# Side-chain requirements of a minibinder against the small subunit of nitrite reductase

The site considered here, on the small subunit of a bacterial nitrite reductase (NADH), poses a problem of mixed chemistry. Nonpolar side chains lie among charged residues and exposed backbone, so a binder must cover the former while compensating the polar groups it separates from water.

Target sequence: MSNWTRICDYEAMLPERGVCALVGGEQVAVFRTHDGTLHALGNRDPFSGAYVLSRGIVGTRKGEPTVASPLHKQVFSLVSGRCLDEEAVSVPVYPVRVADGAVEVGA

Starting minibinder, 88 residues: MSEILNKKWYFIVTKLLSEEFYYRKYLIFGFRDKKKYEKLLKQQKKLAGKKFKVIFTAKLITLEELLKKAPKGVEPEDFIDMNDIEIQ

Co-folded model of the target and the binder:
Amino acid sequence: MSNWTRICDYEAMLPERGVCALVGGEQVAVFRTHDGTLHALGNRDPFSGAYVLSRGIVGTRKGEPTVASPLHKQVFSLVSGRCLDEEAVSVPVYPVRVADGAVEVGA
Amino acid sequence: MSEILNKKWYFIVTKLLSEEFYYRKYLIFGFRDKKKYEKLLKQQKKLAGKKFKVIFTAKLITLEELLKKAPKGVEPEDFIDMNDIEIQ
């Protein structure tokens, strides 16, 4: 059974910016890309150990949406959670949706 | 917001050097604690290279004063308050 946690209003999300929310006791970074698509990743940067990914730098690599950690600048796919600079490193990916104008994250 | 503007901080400003597209190019790390500032600065200087460089540091100034000194393109939204973040 999936639980959905309301984070904020969709229109409160800034394009190319992230927010952090607690979902089932886990910190989740949620991003809205320029095209309006939502992505949700774990907030912990596995290279630094710091919970900072929601503060990261959104970009693209070869058309794929990404976020770079603010500290070590390692680049993660917003789609897969994989680090694009270092094999075998990833962050968890979470389901995310818009329901009645609200951003919701599944766990 | 007014708390950030009125306070004096230690700052580290970095510039991303990647040829890949990023929607912003700068990060501002702000610290109230000198030891945390010194720790991250040492780590950032060690990691600096092809991906980014440390372009500017400042001690005990306001964010407004920092933005006057910073290169064009550095925005208040580039600011990260590091006091709540644990660094290994």

All structures and outcomes below are computational predictions, untested by experiment. Each mutant is built on and compared with the current lead, initially the starting design. Mutations always refer to the binder.

## The binder's strands and C-terminal tail

We would call p.Thr14Asp/p.Leu27Pro a major setback for predicted binding. In the starting design, Leu27 in the second strand rests against target Ile57 and Pro70, while Thr14 only grazes target Lys73. The mutant cannot be placed on the target with confidence. Proline plausibly disrupts the strand as well as removing a nonpolar contact, although its effect is not separated from that of Asp14.

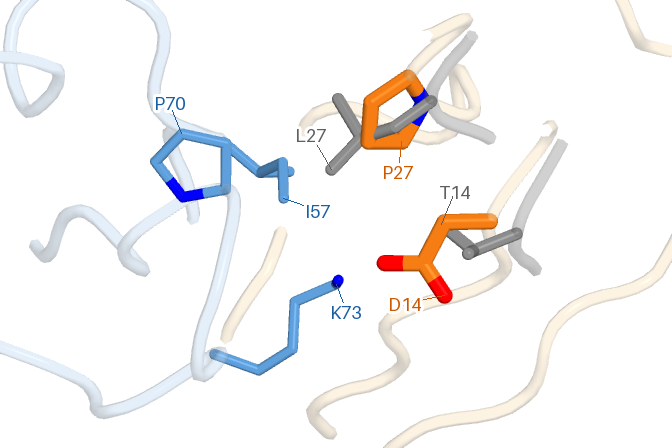
The p.Thr14Asp/p.Leu27Pro mutant is laid onto the earlier pose, with old side chains in gray, new ones in orange and target Ile57, Pro70 and Lys73 in blue. Each close-up shows one of several predicted models, with close polar atoms joined by dashes; only those that persist from model to model count as bonds in the text.

The predicted outcome of p.Ala58Ser/p.Gln88Glu for target engagement is essentially no change. Neither residue at position 58 makes a persistent target contact. At the C terminus, Gln88 lies against target Gly49, whereas Glu88 merely brushes target Ser48. The starting design remains the current lead.

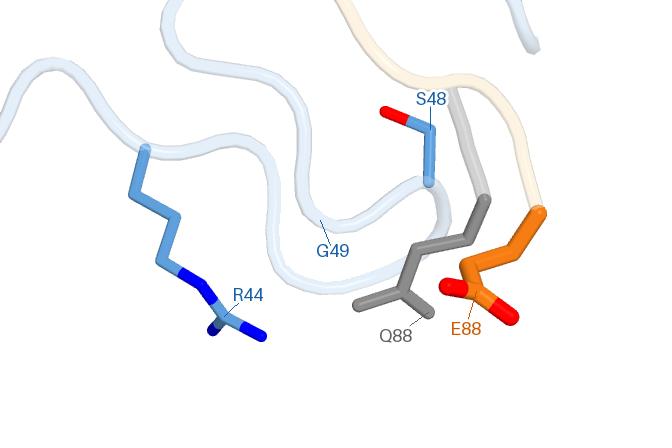
The p.Gln88Glu site is shown with target Arg44, Ser48 and Gly49.

With p.Ala58Glu/p.Glu86Ala, the modelled complex seems more tightly bound, and this mutant becomes the current lead. Glu86 scarcely reaches target Ala50, but Ala86 sits against target Tyr51 and forms a backbone-to-backbone hydrogen bond with it. Binder Met82 also gains contact with target Leu71. A smaller residue may let the tail lie closer, but Glu58, despite having no steady target contact, could contribute indirectly.

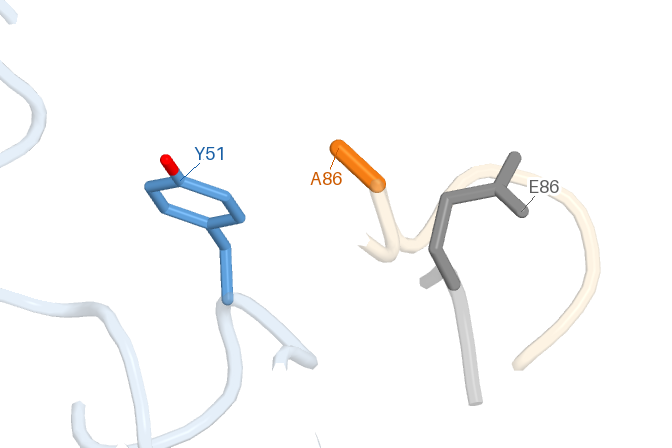
The p.Glu86Ala site is shown beside target Tyr51, with the old binder laid onto the new pose.

## The loop after the first strand and the patch at target Lys73

For binding to the target, p.Tyr22Ser/p.Arg24Asp is predicted to be harmful. In the current lead, Tyr22 hydrogen-bonds to target Glu16 and covers it along with Gly59 and Thr60. Binder Arg24 lies against target Ile57 and Arg17, despite the latter's like charge. Neither short replacement keeps a steady contact, and gains by binder Leu16, Phe79 and Ile87 do not compensate. Aspartate might seem a natural partner for target Arg17, but it probably lacks the reach.

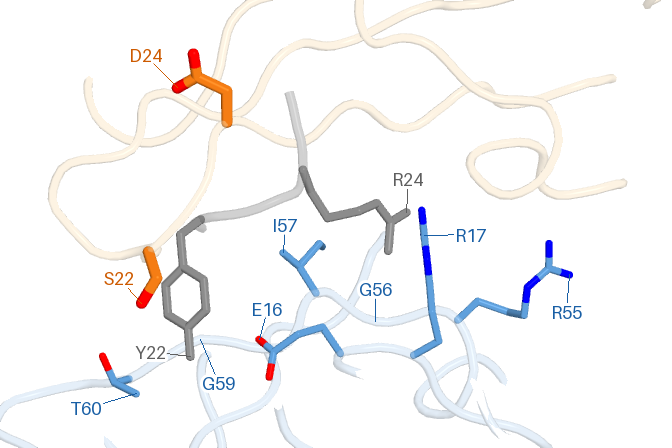
The p.Tyr22Ser/p.Arg24Asp sites are shown with target residues including Glu16, Arg17, Ile57, Gly59 and Thr60.

We would call p.Phe52Asp a severe loss for predicted binding. Phe52, in the third strand, presses against target Lys73, and Asp52 forms a salt bridge with that lysine instead. Although binder Leu16 and Phe79 gain contacts, Leu40 and Leu47 in the second helix lose theirs with target Leu71 and His72, respectively. The phenyl ring probably supports packing across this patch in a way that an ion pair cannot.

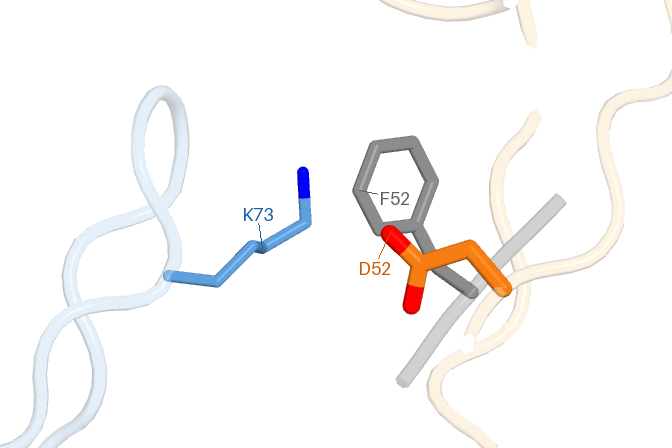
The p.Phe52Asp site is shown beside target Lys73.

The computed outcome of p.Tyr22Lys/p.Ala86Glu is no appreciable change in engagement, and the current lead is kept. Lys22 gives up the tyrosine's contacts with target Glu16, Gly59 and Thr60, while Glu86 loses the backbone bond and packing with target Tyr51. The contacts do not explain this tolerance. It suggests that Arg24 matters more than Tyr22 in the earlier loop mutant, and cautions against crediting Ala86 alone for the earlier gain.

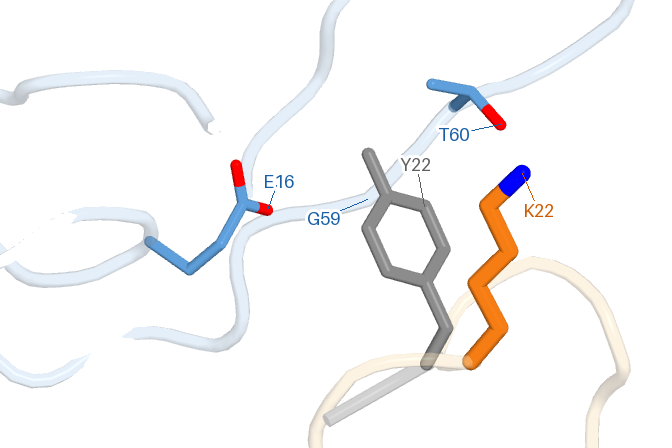
The p.Tyr22Lys site is shown with target Glu16, Gly59 and Thr60.

## The C-terminal region and the second strand

With p.Glu77Asp, the modelled complex seems about as tightly bound, and the mutation is not retained. Glu77 makes only glancing contact with target Arg17, whereas Asp77 forms a salt bridge with it. The backbone of binder Phe79 also gains a hydrogen bond to target Arg55. The new ion pair may do little more than repay the cost of displacing water.

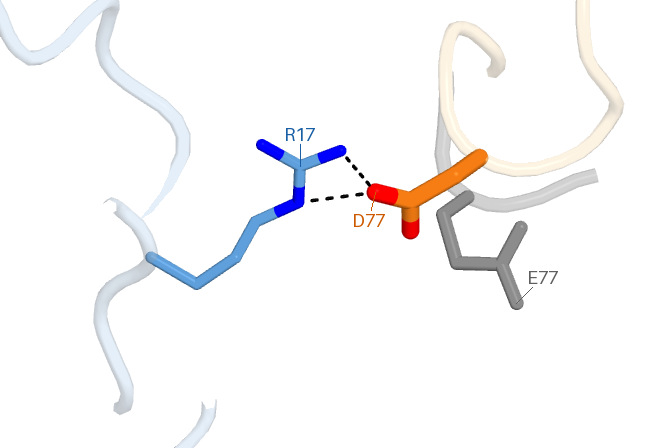
The p.Glu77Asp site is shown beside target Arg17.

For binding to the target, p.Tyr26His/p.Gln88Asn is predicted to be beneficial, and both mutations are carried forward. His26 lightly touches target Ile57, where Tyr26 has no lasting contact. Asn88 preserves the glutamine's backbone pairing with target Gly49 and its hydrogen bond to target Tyr51. It also packs against that tyrosine and bonds to target Arg44 through both backbone and side chain. Elsewhere, binder Leu16 gains contact with target Lys73, and binder Ile87 with target Gly49. The shorter amide appears to fit this polar site better, though this mutant alone cannot apportion the credit.

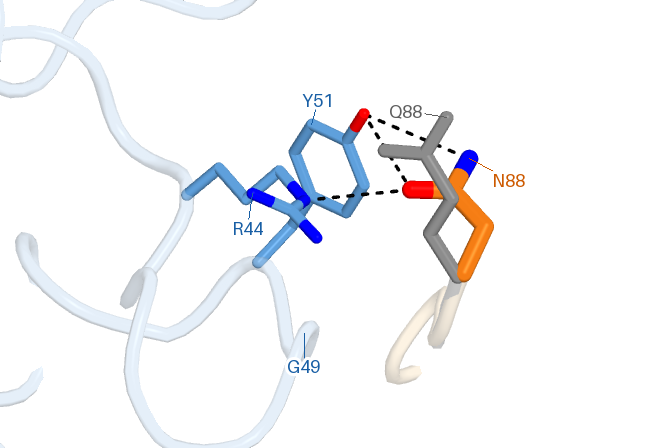
The p.Gln88Asn site is shown with target Arg44, Gly49 and Tyr51.

We would call p.Lys25Leu/p.Phe29Trp strongly unfavorable for predicted binding. Phe29 normally lies against target Pro70 and Leu71, while Lys25 only skims target Ile57. No reliable binding arrangement emerges for the mutant. The larger indole may overfill the space available to phenylalanine, but an effect of Leu25 on the loop cannot be excluded.

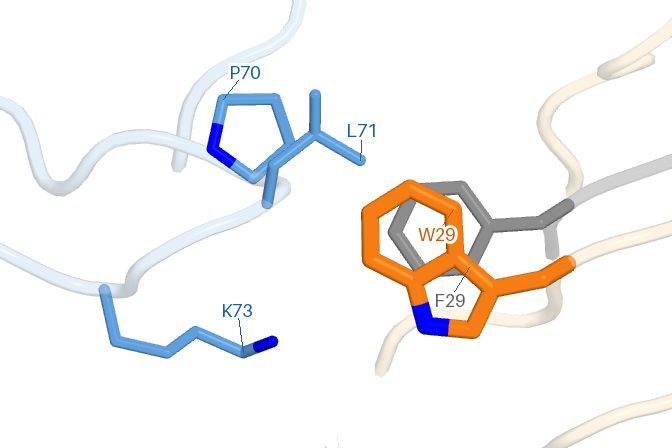
The p.Phe29Trp site is shown with target Pro70, Leu71 and Lys73.

The predicted outcome of p.Asp78Asn/p.Ile85Leu for engagement is a large loss. Neutralizing Asp78 removes its salt bridge with target Arg17. Ile85 contacts target Ala50 and Val52, but Leu85 keeps only the valine. Further along the tail, Ile87 loses target Gly49 and Ala50, and Asn88 loses its hydrogen bond to target Tyr51. The missing charge, a tail unsettled by altered branching, or both could be responsible.

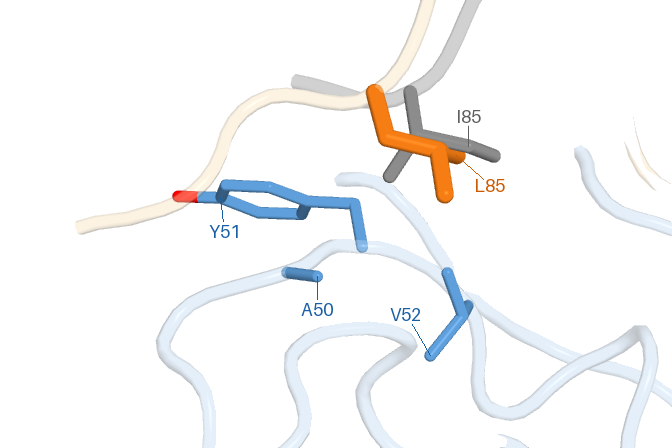
The p.Ile85Leu site is shown with target Ala50, Tyr51 and Val52.

## The binder's loops and terminal residue

With p.Glu20Thr/p.Asn88Tyr, the modelled complex seems more loosely bound. Glu20 pairs its backbone with that of target Thr60 and forms a salt bridge with target Arg61, whereas Thr20 simply rests against target Thr60. Tyr88 keeps the packing with target Tyr51 but none of the asparagine's hydrogen bonds. Packing alone appears to be a poor substitute for polar pairing at one or both sites.

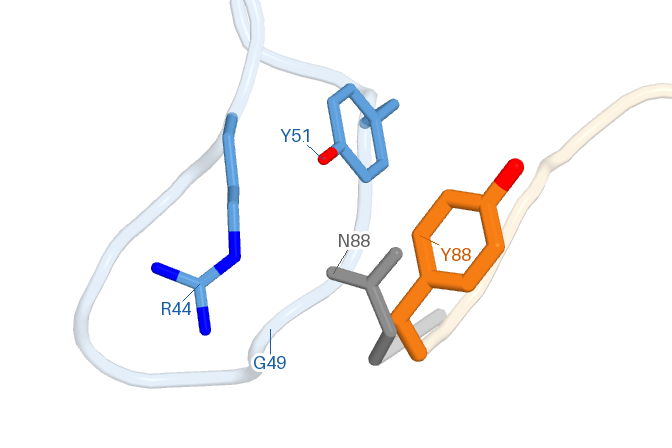
The p.Asn88Tyr site is shown with target Arg44, Gly49 and Tyr51.

For predicted binding, p.Phe21Ile is inconsequential, and Phe21 is kept. The ring spans target Ile57, Val58, Gly59 and Ala68, whereas Ile21 makes a backbone-to-backbone hydrogen bond with target Thr60. Binder Lys51 gains a hydrogen bond to target Gln74, and binder Gln44 loses its bond to target Lys73. These exchanges may roughly cancel, so broad contact need not make a residue indispensable.

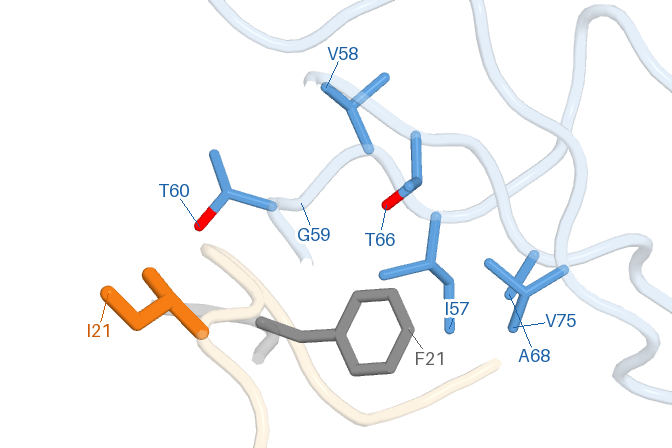
The p.Phe21Ile site is shown with target residues including Ile57, Val58, Gly59, Thr60 and Ala68.

We would call p.Lys51Tyr/p.Asn88Asp a large step backward for predicted binding. Tyr51 in the binder finds no steady partner, forfeiting the lysine's salt bridge with target Asp85. Asp88 retains the hydrogen bonds to target Gly49 and Tyr51 and exchanges those to target Arg44 for a salt bridge and packing, while binder Ile87 loses target Gly49. Because the terminus stays well engaged, the lost lysine is a plausible cause, although an extra charge beside the terminal carboxylate could also be costly.

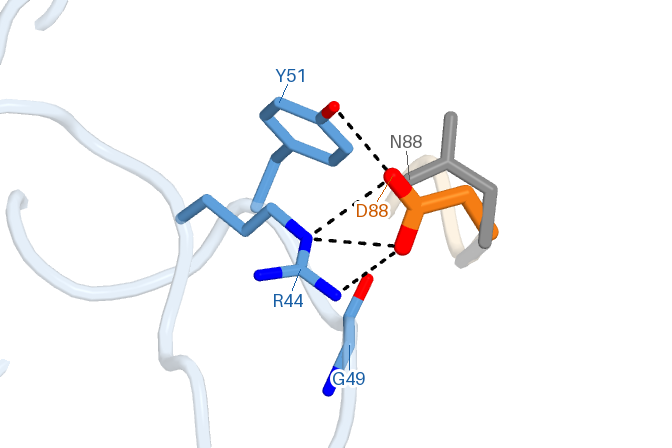
The p.Asn88Asp site is shown with target Arg44, Gly49 and Tyr51.

The computed outcome of p.Arg24Lys/p.Glu77Ser is weaker engagement. Lys24 preserves the charge and the contact with target Ile57, but neither packs against target Arg17 nor bonds to the backbone of target Gly56. Position 77 remains marginal. Elsewhere, packing is lost between binder Glu20 and target Arg61 and between binder Tyr23 and target His34, as is the bond from binder Gln44 to target Lys73. Together with the Asp24 mutant, this suggests a role for arginine's reach and guanidinium group, though neither mutant isolates it.

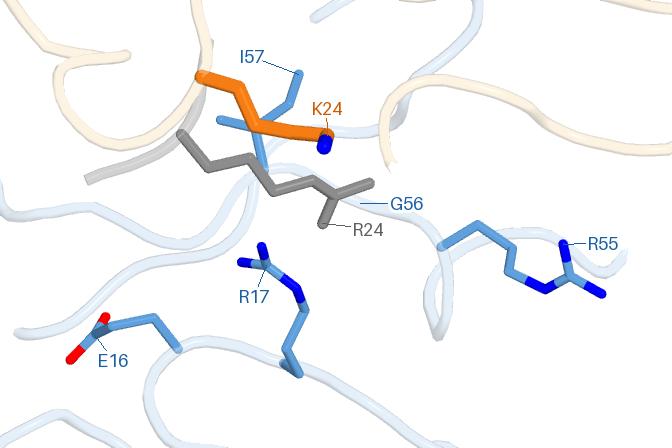
The p.Arg24Lys site is shown with target Glu16, Arg17, Arg55, Gly56 and Ile57.

With the reversion p.Asn88Gln, the modelled complex seems less tightly bound. Gln88 keeps the backbone pairing with target Gly49 and the packing against target Tyr51, but loses the hydrogen bonds to target Arg44 and Tyr51. Binder Glu20 also ceases to pack against target Arg61. Because His26 is unchanged, this comparison isolates a benefit of asparagine. An additional methylene probably carries the amide past its best position.

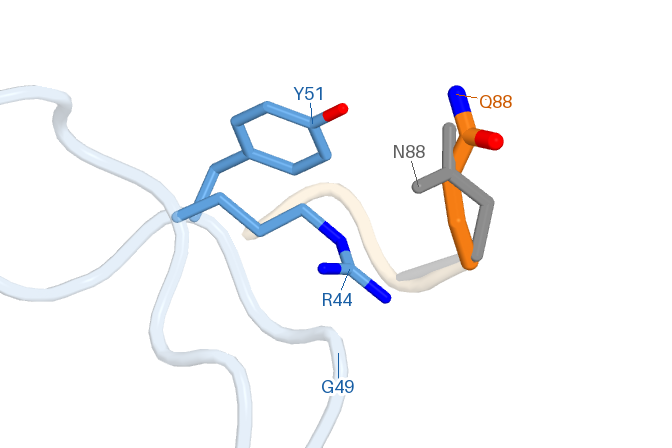
The p.Asn88Gln site is shown with target Arg44, Gly49 and Tyr51.

## The sheet facing target Ile57, Pro70 and Lys73

For binding to the target, p.Leu16Met is predicted to be beneficial, and this mutant becomes the current lead. Both residues reach from the first strand to target Ile57 and Lys73. Elsewhere, binder Arg24 gains a hydrogen bond to the backbone of target Glu16, and binder Glu77 settles against target Arg17. The unchanged partners at position 16 offer little explanation, but flexible, unbranched methionine may conform to them better.

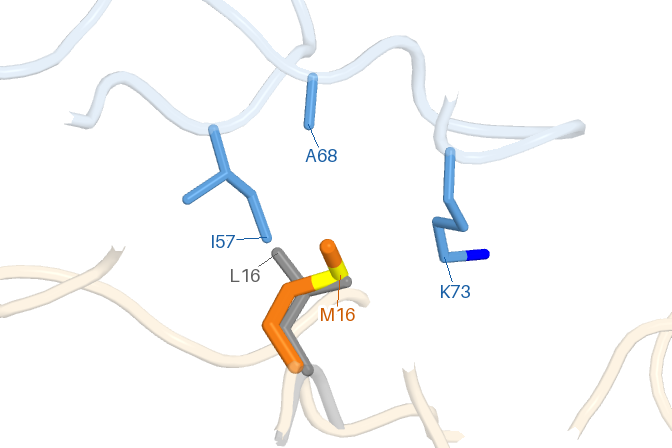
The p.Leu16Met site is shown with target Ile57, Ala68 and Lys73.

We would call p.Phe29Glu/p.Phe52Asn highly damaging to predicted binding. It removes the rings that cover target Pro70, Leu71 and Lys73, and the mutant's position on the target becomes uncertain. Consistent with the Asp52 mutant, polar replacements seem unable to supply the nonpolar surface needed here, and they may also destabilize the binder's fold.

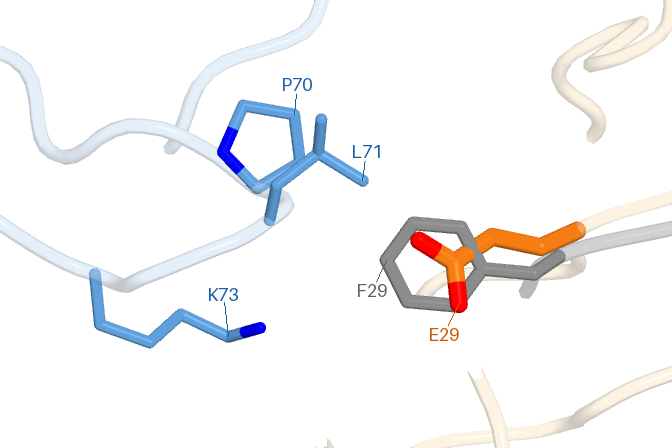
The p.Phe29Glu site is shown with target Pro70, Leu71 and Lys73.

The predicted outcome of p.Phe29Tyr/p.Phe52Tyr for engagement is a steep loss. Tyr29 stays against target Pro70 and hydrogen-bonds to its backbone and to target Lys73, but loses target Leu71. Tyr52 still contacts that lysine. Further away, binder Arg24 and Asn88 lose hydrogen bonds to target Glu16 and Arg44, respectively, and binder Glu77 no longer packs against target Arg17. Accommodating one or both hydroxyl groups may shift the binder enough to disturb distant contacts.

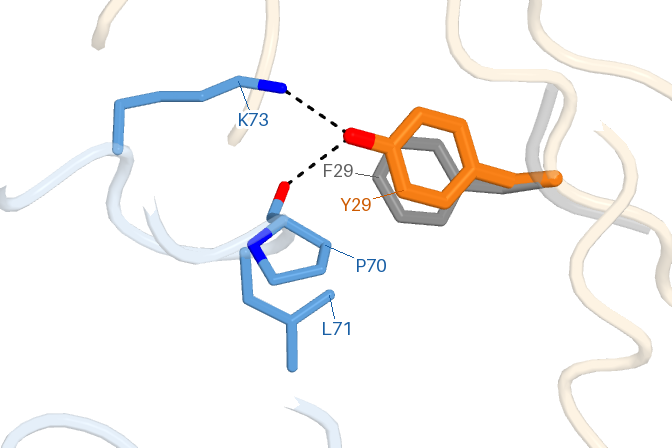
The p.Phe29Tyr site is shown with target Pro70, Leu71 and Lys73.

## The interface as a whole

The best design is p.Leu16Met/p.Tyr26His/p.Ala58Glu/p.Glu86Ala/p.Gln88Asn. It is predicted to bind far better than the starting design, and its interface is modelled with confidence.

Final sequence: MSEILNKKWYFIVTKMLSEEFYYRKHLIFGFRDKKKYEKLLKQQKKLAGKKFKVIFTEKLITLEELLKKAPKGVEPEDFIDMNDIAIN

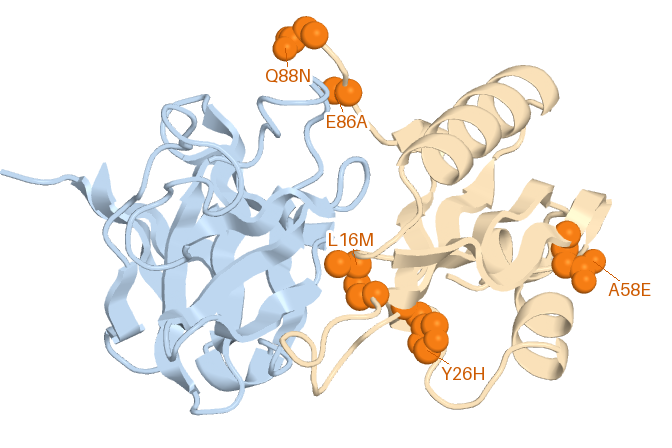
The final complex is shown with the target in pale blue, the binder in pale orange and side chains that differ from the start as orange spheres.

The predictions favor a nonpolar binder surface over target Ile57, Pro70, Leu71 and Lys73, supplied by Met16, Leu27, Phe29 and Phe52. Methionine is preferred to leucine at position 16. Every mutant that replaces Phe29 or Phe52 fares far worse, even when it adds a salt bridge or hydrogen bonds, so polar or bulkier residues there are best avoided, as is proline in the second strand.

Around this center, the predictions favor polar groups of the right length. The clearest case is Asn88, facing target Arg44, Gly49 and Tyr51. Evidence from paired mutations also supports keeping binder Arg24 against the target backbone, binder Ile85 against target Ala50 and Val52, and the salt bridges from binder Glu20, Lys51 and Asp78 to target Arg61, Asp85 and Arg17, respectively. Binder positions 21, 22 and 77 appear more tolerant. Overall, the predictions favor refining the fit of existing contacts over trading them for new charge pairs.